# A minibinder against a Bacteroidota thioredoxin

The starting design is a 91-residue minibinder that lays its second helix across the helices of a thioredoxin from Bacteroidota, while its first helix rests against a neighbouring loop.

Target sequence: MNVNKPVFSYIEFYEWTVQLVKNKQTSGEKQTENLIKFTELNLSRMKRLNKTTKLIPELENFVTTLKKPQVWYVITEAWCGDSAQNLPVIGEIAAAGNKIDLRVILRDENPELIEKYHTNGSKSIPKLIAFSEEGVELFTWGPRPKTAQDLVMDWKENPAGRDFEAFEKELHTWYTKDKTQTTQKEFLEILTNLKY

Starting binder: MSLEEELRELIEEFFEEAKEDLRRFARSLIGGEEPTGILPLTLRVGDRSATVELPYRTPEDVKQIYARAKYLFFKLFFRIEEIIERHAREQ

In silico complex, binder last:
């Protein structure tokens, strides 16, 4: 699979986000004040998750015992709140063993790739695509764990007077209470059901 | 507990946890095969250090061991930052 630079490890992406915030910037084409503020908030979210994320023992054990290499591409941007809530735990999963090579790439730098990997007809991020060492697609994941996705779809069908900002606050409250558990369980189910 | 004492305790805990983690990781890389070499890896935080001897078979094993160590330090620095921030708030 061909991807455009830059290509980051999770650590490199986190450290790049630190620099973006110091410089009052975000990633991507639009450098609006709102997206810069979201990037600042996302740095705080990632920092907390880097401190606190603990893998479910079954998931950690499964990843530690993987026998075949995988390459995981995650398409994202620094302003993406769902990415800030999920990428640190995806990074922890990949780091638990020695078989998963996690590569973070930018949506705006990869327009053809994101067009190929829509979620419900949209270019939603984060989007993870996993490949075997032979380059065969193994699975996709994203943009959110199912419960969070259901909240988004319910809001779209019935906003009930909630604008985007009000809903975003609700969504991120859910993430805080879930403490990465739903995302981890989804990866456990995906990985244990792979025939790879 | 003072900042200095809390950081010292954290670093000691980190060294023990990291050595054990790296031993398990290195052994998993070679999967029961005989090692072709032993890597003496020194972990250093300030004036404190610890050394662990890790088996390997290939240059790729060594690269993966260093990548694992880098990740463990990445996690450590968030724990250090939290301690520093907490002490700053208490002043």
């Amino acid at each position: 699979m061909n991807v455009n630079k830059p290509v980051f490890s999770y650590i490199e992406f986190y450290e790049w986000t630190v620099q973006l915030v110091k410089n009052k910037q975000t990633s991507g084409e639009k450098q609006t004040e709102n997206l810069i503020k979201f990037t600042e908030l996302n740095l705080s979210r990632m920092k907390r998750l880097n401190k606190t994320t603990k893998l479910i023992p079954e998931l950690e054990n499964f990843v530690t015992t993987l026998k075949k290499p995988q390459v995981w591409y995650v398409i994202t941007e620094a302003w993406c709140g769902d990415s800030a809530q999920n990428l640190p735990v995806i990074g922890e999963i990949a780091a638990a063993g020695n078989k998963i090579d996690l590569r973070v790439i930018l949506r705006d730098e990869n327009p053809e790739l994101i067009e190929k990997y829509h979620t419900n007809g949209s270019k939603s991020i984060p989007k993870l695509i996993a490949f075997s060492e032979e380059g065969v697609e193994l699975f996709t994941w994203g943009p959110r764990p199912k419960t969070a996705q259901d909240l988004v779809m319910d809001w779209k069908e019935n906003p009930a007077g909630r604008d985007f900002e009000a809903f975003e606050k609700e969504l991120h409250t859910w993430y805080t209470k879930d403490k990465t558990q739903t995302t981890q369980k989804e990866f456990l189910e995906i990985l244990t059901n792979l025939k790879y | 507990m003072s900042l200095e004492e809390e950081l010292r305790e954290l670093i000691e805990e980190f060294f023990e946890e990291a050595k054990e983690d790296l031993r398990r990781f290195a052994r998993s890389l070679i999967g029961g095969e005989e090692p072709t070499g032993i890597l003496p890896l020194t972990l250093r935080v300030g004036d404190r250090s610890a050394t662990v001897e890790l088996p390997y078979r290939t240059p790729e094993d060594v690269k993966q061991i260093y990548a694992r160590a880098k990740y463990l330090f990445f996690k450590l620095f968030f724990r250090i930052e939290e301690i520093i921030e907490r002490h700053a708030r208490e002043q």

All structures and binding outcomes here are computed predictions, not measurements.

On binder helix 2, Y71, F74 and F78 form a row of aromatic contacts. Binder K75 pairs with target E92, and binder R68 hydrogen-bonds to the backbone of target A95. Further along, binder E81 makes a salt bridge with target K47, as binder E82 and E85 do with target K51. From binder helix 1, F25, S28 and L29 gather around target N98.

Each round mutates the working design, meaning the best binder so far.

## Helix 2 and the target helices

Is Y71K together with F78Q favourable or unfavourable for binding? Strongly unfavourable, the prediction says, so neither is kept. Binder Y71 lies against target I11, E92 and A95 and hydrogen-bonds to E92, while binder F78 covers target Y14, K47, N50 and K51. With flexible polar side chains replacing both rings, the binder can no longer be placed reliably. Lost packing is the likely cause, though the two mutations cannot be judged separately.

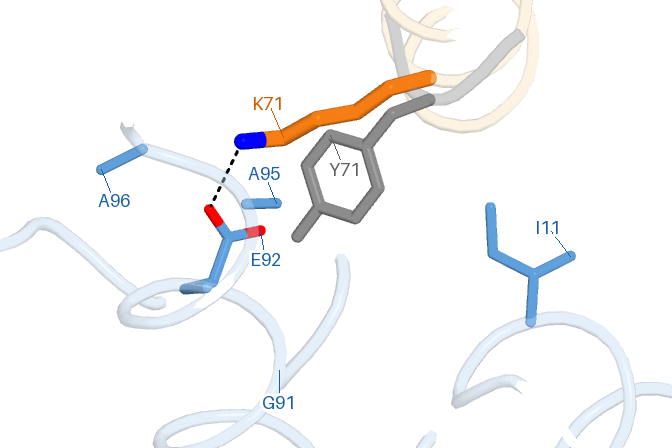
Y71K near target I11, E92 and A95, with the old side chain grey, the new one orange and target residues blue. These views use one predicted model apiece and draw its polar contacts as dashes; the text follows the consensus of the predictions, so the two can differ.

Is R79H expected to increase affinity? No; little change is expected, and the starting design stays. Binder R79 has no lasting contact with the target, and the histidine only grazes target K51, so little is gained or lost.

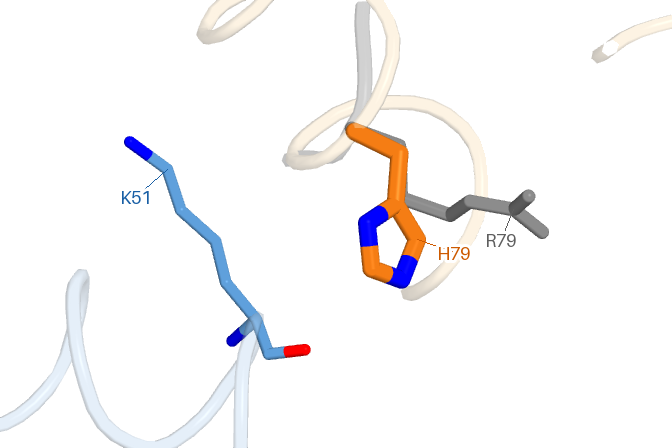
R79H beside target K51.

What does F74T do to binding? It greatly impairs predicted binding and is dropped. Binder F74 nestles among target Y10, I11, Y14 and N50, whereas the threonine variant has no dependable bound position. A small, polar side chain probably cannot cover this largely hydrophobic patch.

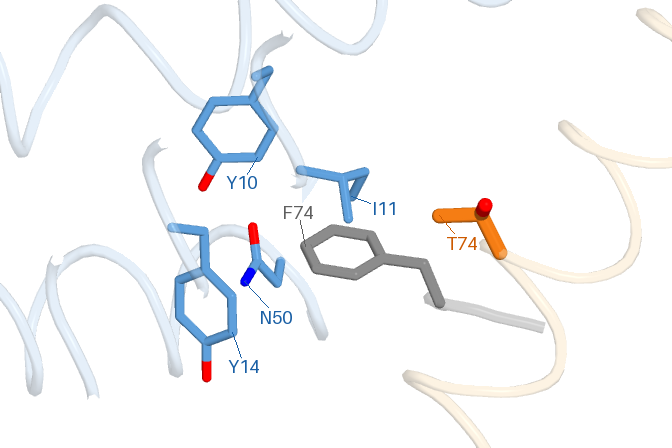
F74T among target Y10, I11, Y14 and N50.

## The target's N98 loop and lysine edge

Is L29A favourable or unfavourable? It is predicted to be favourable and enters the working design. Binder L29 presses on target N98, which alanine hardly reaches. Elsewhere, binder F25, Q64 and K75 gain packing on target A96, N98 and N50 respectively, while binder S28 loses its hydrogen bond and binder E85 its salt bridge. Removing bulk beside a polar loop may let both helices settle more comfortably.

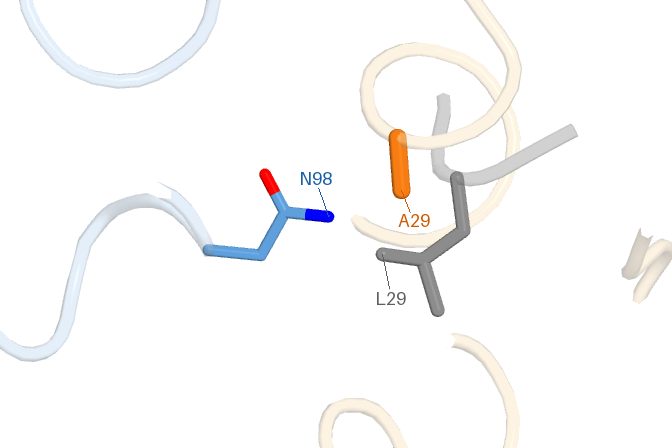
L29A beside target N98.

Should F73L with R79H raise affinity? Yes, an increase is expected, and both are carried forward. Binder position 73 has no persistent target contact with either side chain. This time binder H79 rests on target K51 and hydrogen-bonds to its backbone, and binder E82 gains packing on the same lysine. That makes histidine a plausible contributor, but it is neutral alone in the starting design, so L73 or the earlier A29 may matter too.

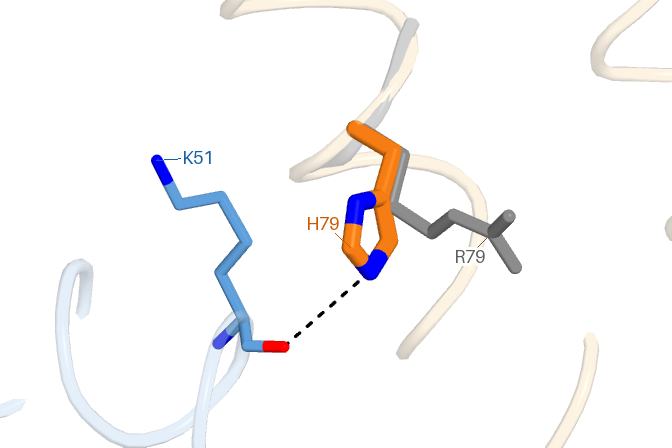
R79H next to target K51.

How does binding respond to E82Q? It is severely impaired in the prediction, so E82 stays. Both side chains lie against target K51, but only glutamate forms a salt bridge. Because glutamine is nearly the same size, the missing negative charge is the likely explanation.

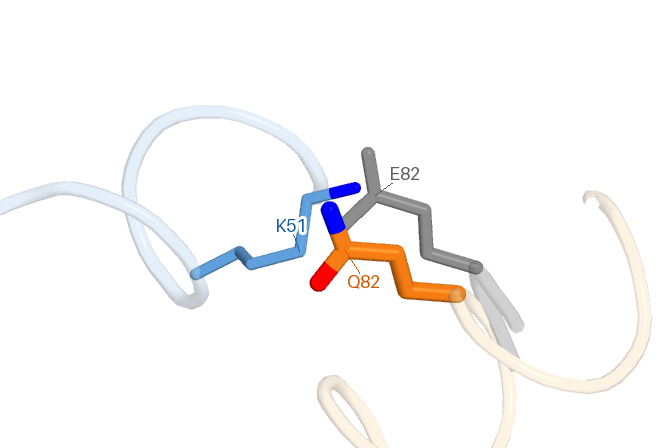
E82Q beside target K51.

Do P35E and T36G together help or hinder binding? Neither; the pair is predicted to be neutral and is not kept. These binder positions, where a loop enters strand 1, do not engage the target before or after. Binder A29 gains packing on target N98, without evident benefit.

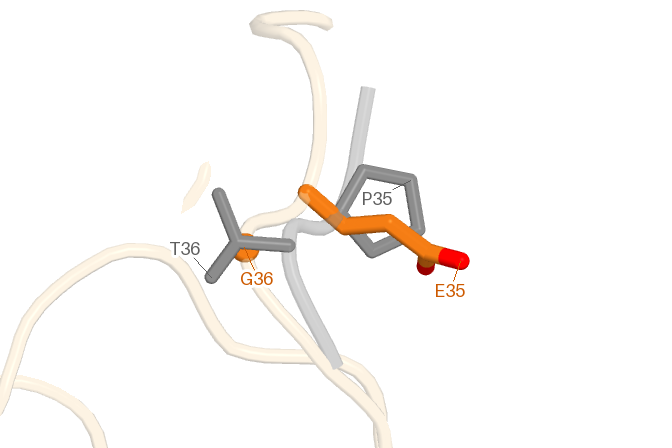
P35E and T36G, with no target residue near enough to draw.

Is E81F expected to strengthen binding? No; a large decrease is expected, and E81 stays. The salt bridge to target K47 disappears, and phenylalanine finds no stable partner. Binder K75 and H79 also lose hydrogen bonds to the backbone of target T53 and K51 respectively. This edge appears to need a complementary charge, which a hydrophobic ring cannot supply.

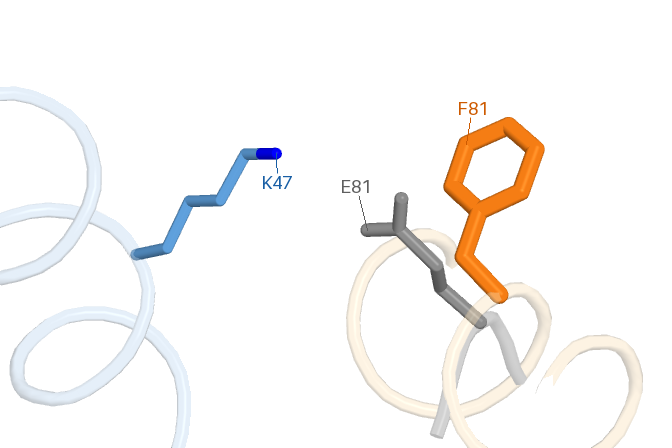
E81F beside target K47.

## Helix 1 and the charged rim

Is F25R with E82D favourable or unfavourable? Neither; computed binding is about the same, and the working design stands. Binder F25 leans on target G97 and N98. Arginine instead forms a salt bridge with target E60, hydrogen-bonds to target T64 and the A96 backbone, and lies against A96, while its own backbone bonds to target N98. Binder D82 preserves the pairing with target K51. The added polar contacts bring no net gain, perhaps because they must displace water.

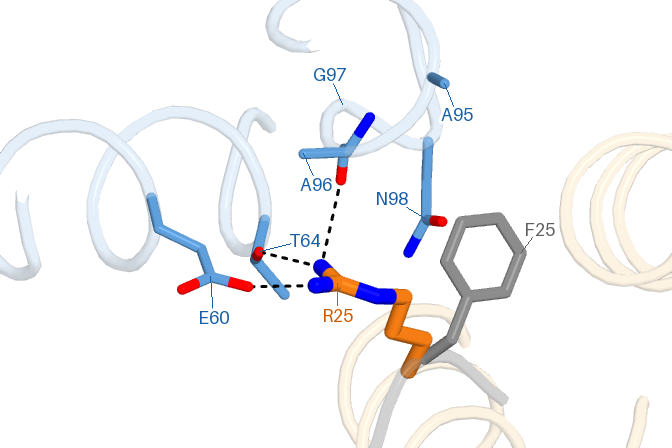
F25R near target E60, T64, A96, G97 and N98.

Would E82D alone increase affinity? No change is expected, so E82 remains. Although shorter, aspartate keeps both the packing and the salt bridge with target K51. Compared with E82Q, this suggests that charge matters more than length. It also implies that F25R is roughly neutral in the previous round.

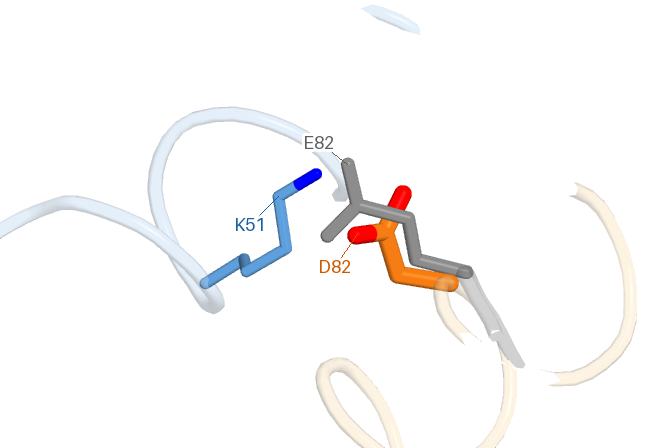
E82D beside target K51.

What is the binding outcome of E12R? Predicted binding is impaired, and the mutation is set aside. Neither side chain at this helix 1 position holds a target contact, though binder K70 loses its packing on target I11. The charge reversal may act indirectly; the contacts do not show how.

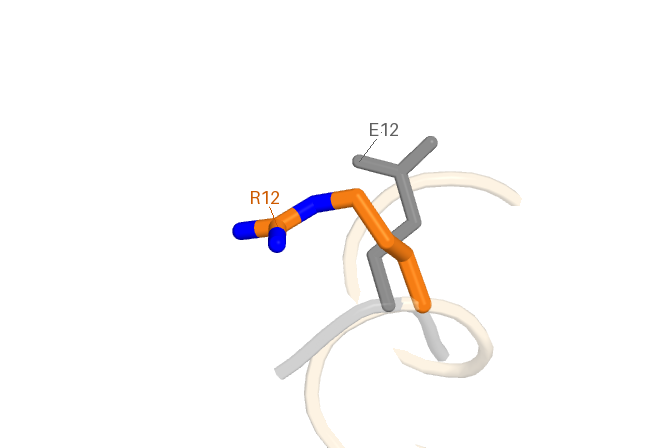
E12R, with no target residue close enough to show.

Does S28N work for or against binding? For it, in the prediction, and N28 joins the working design. Binder S28, which by now hydrogen-bonds to the backbone of target T64, gives way to an asparagine that sits against that residue. Binder K75 meanwhile loses packing on target N50. The larger amide may fit this polar rim better, although the contacts alone do not clearly explain the gain.

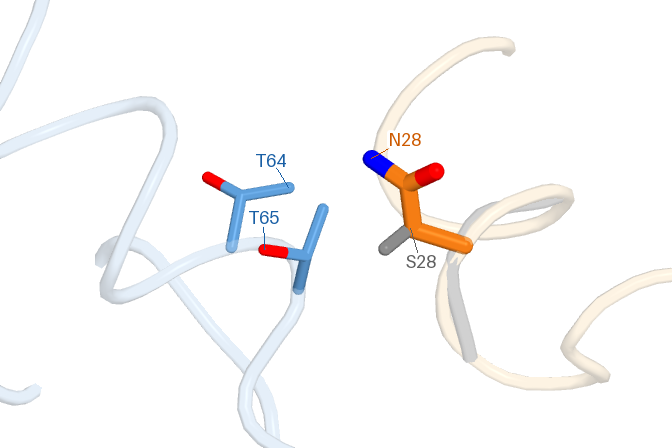
S28N beside target T64 and T65.

## The polar flanks of helix 2

Is D61R expected to increase affinity? No; a decrease is expected, and D61 stays. The aspartate only brushes target N98, whereas arginine brings a positive charge near target K99. Repulsion plausibly outweighs a new hydrogen bond from binder Q64 to the backbone of target N98.

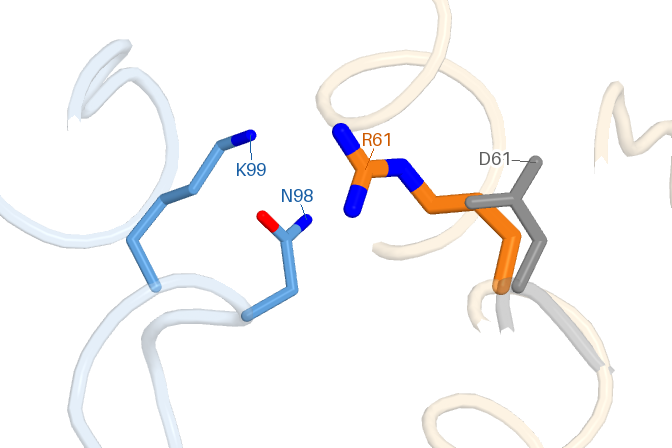
D61R near target N98 and K99.

How does binding fare with R24P and K75R together? It is predicted to be much weaker, and neither is kept. Binder K75 hydrogen-bonds to the backbone of target N50 and T53 and lies along target E92 in a salt bridge. Arginine keeps those bonds, adds one to the target K51 backbone and shifts its packing to target N50. On helix 1, proline removes binder R24's glancing contact with target E60, and binder F25 and N28 lose packing on target A96 and T64 respectively. Proline may distort the helix, but this round cannot separate its effect from the arginine's.

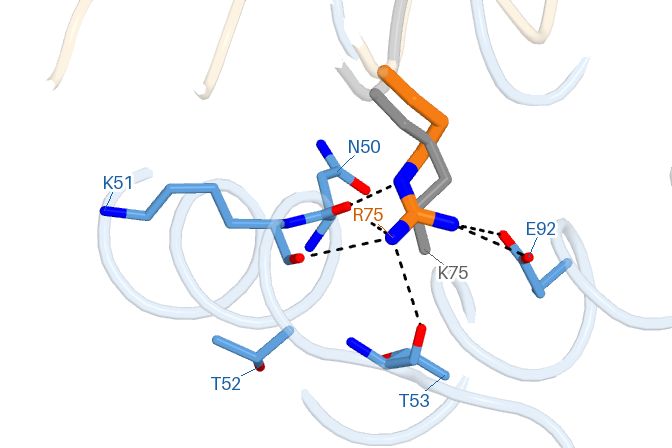
K75R among target N50, K51, T53 and E92.

Is K70I favourable or unfavourable? Unfavourable, as modelled, so K70 stays. Both side chains merely skim target I11, so the hydrophobic replacement gains no real packing there. Binder K75 regains packing on target N50, and the contacts leave the decline unexplained.

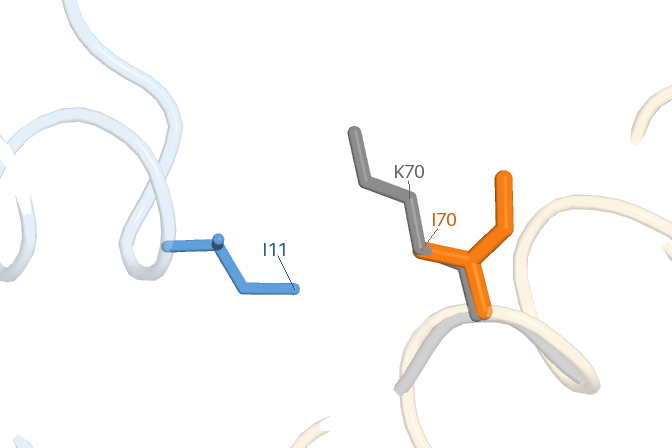
K70I beside target I11.

Should P40E with H79R tighten binding? No; weaker binding is expected, and both are dropped. Binder position 40, on strand 1, has no regular target contact in either form. Returning binder position 79 to arginine removes the packing and backbone hydrogen bond at target K51, while binder K75 shifts its packing from target E92 to N50. This fits a useful role for histidine, although P40E could also contribute.

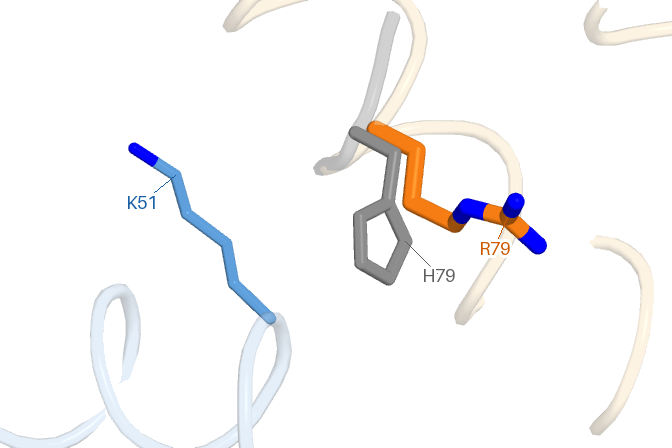
H79R beside target K51.

## The whole interface

The best design overall carries S28N, L29A, F73L and R79H, and its predicted binding is far better than that of the start.

Final binder: MSLEEELRELIEEFFEEAKEDLRRFARNAIGGEEPTGILPLTLRVGDRSATVELPYRTPEDVKQIYARAKYLLFKLFFHIEEIIERHAREQ

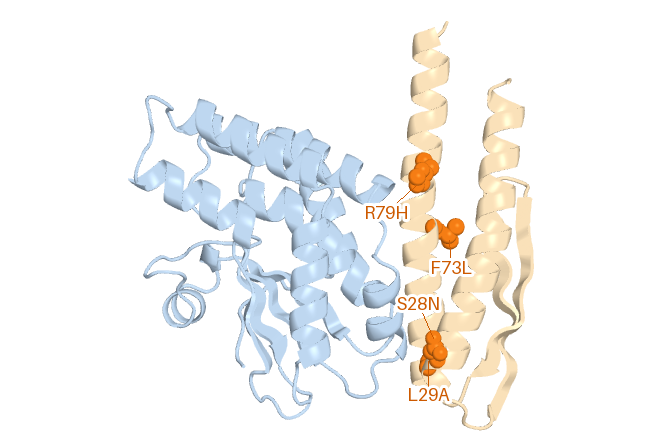
The final complex, with the target pale blue, the binder pale orange and side chains that differ from the start as orange spheres.

The predictions favour an aromatic row on binder helix 2: Y71 against target I11, E92 and A95, F74 on the target's Y10, I11 and Y14 patch, and F78 beside target Y14, K47 and K51. Of these, only F74 is tested alone.

Around that row, they favour matching charges. Binder E81 faces target K47, glutamate or aspartate at binder position 82 faces target K51, and binder K75 faces target E92. Binder R68 and H79 add hydrogen bonds to the target backbone, though a benefit from histidine appears only alongside other mutations. On binder helix 1, small A29 and polar N28 are preferred, while position 25 seems to accept phenylalanine or arginine.

The predictions argue against replacing the helix 2 aromatic row with polar side chains, removing the acids at binder positions 81 and 82, placing positive charge near target K99 and, probably, putting proline in helix 1. They also disfavour E12R and K70I, so a position with little target contact is not necessarily free to change.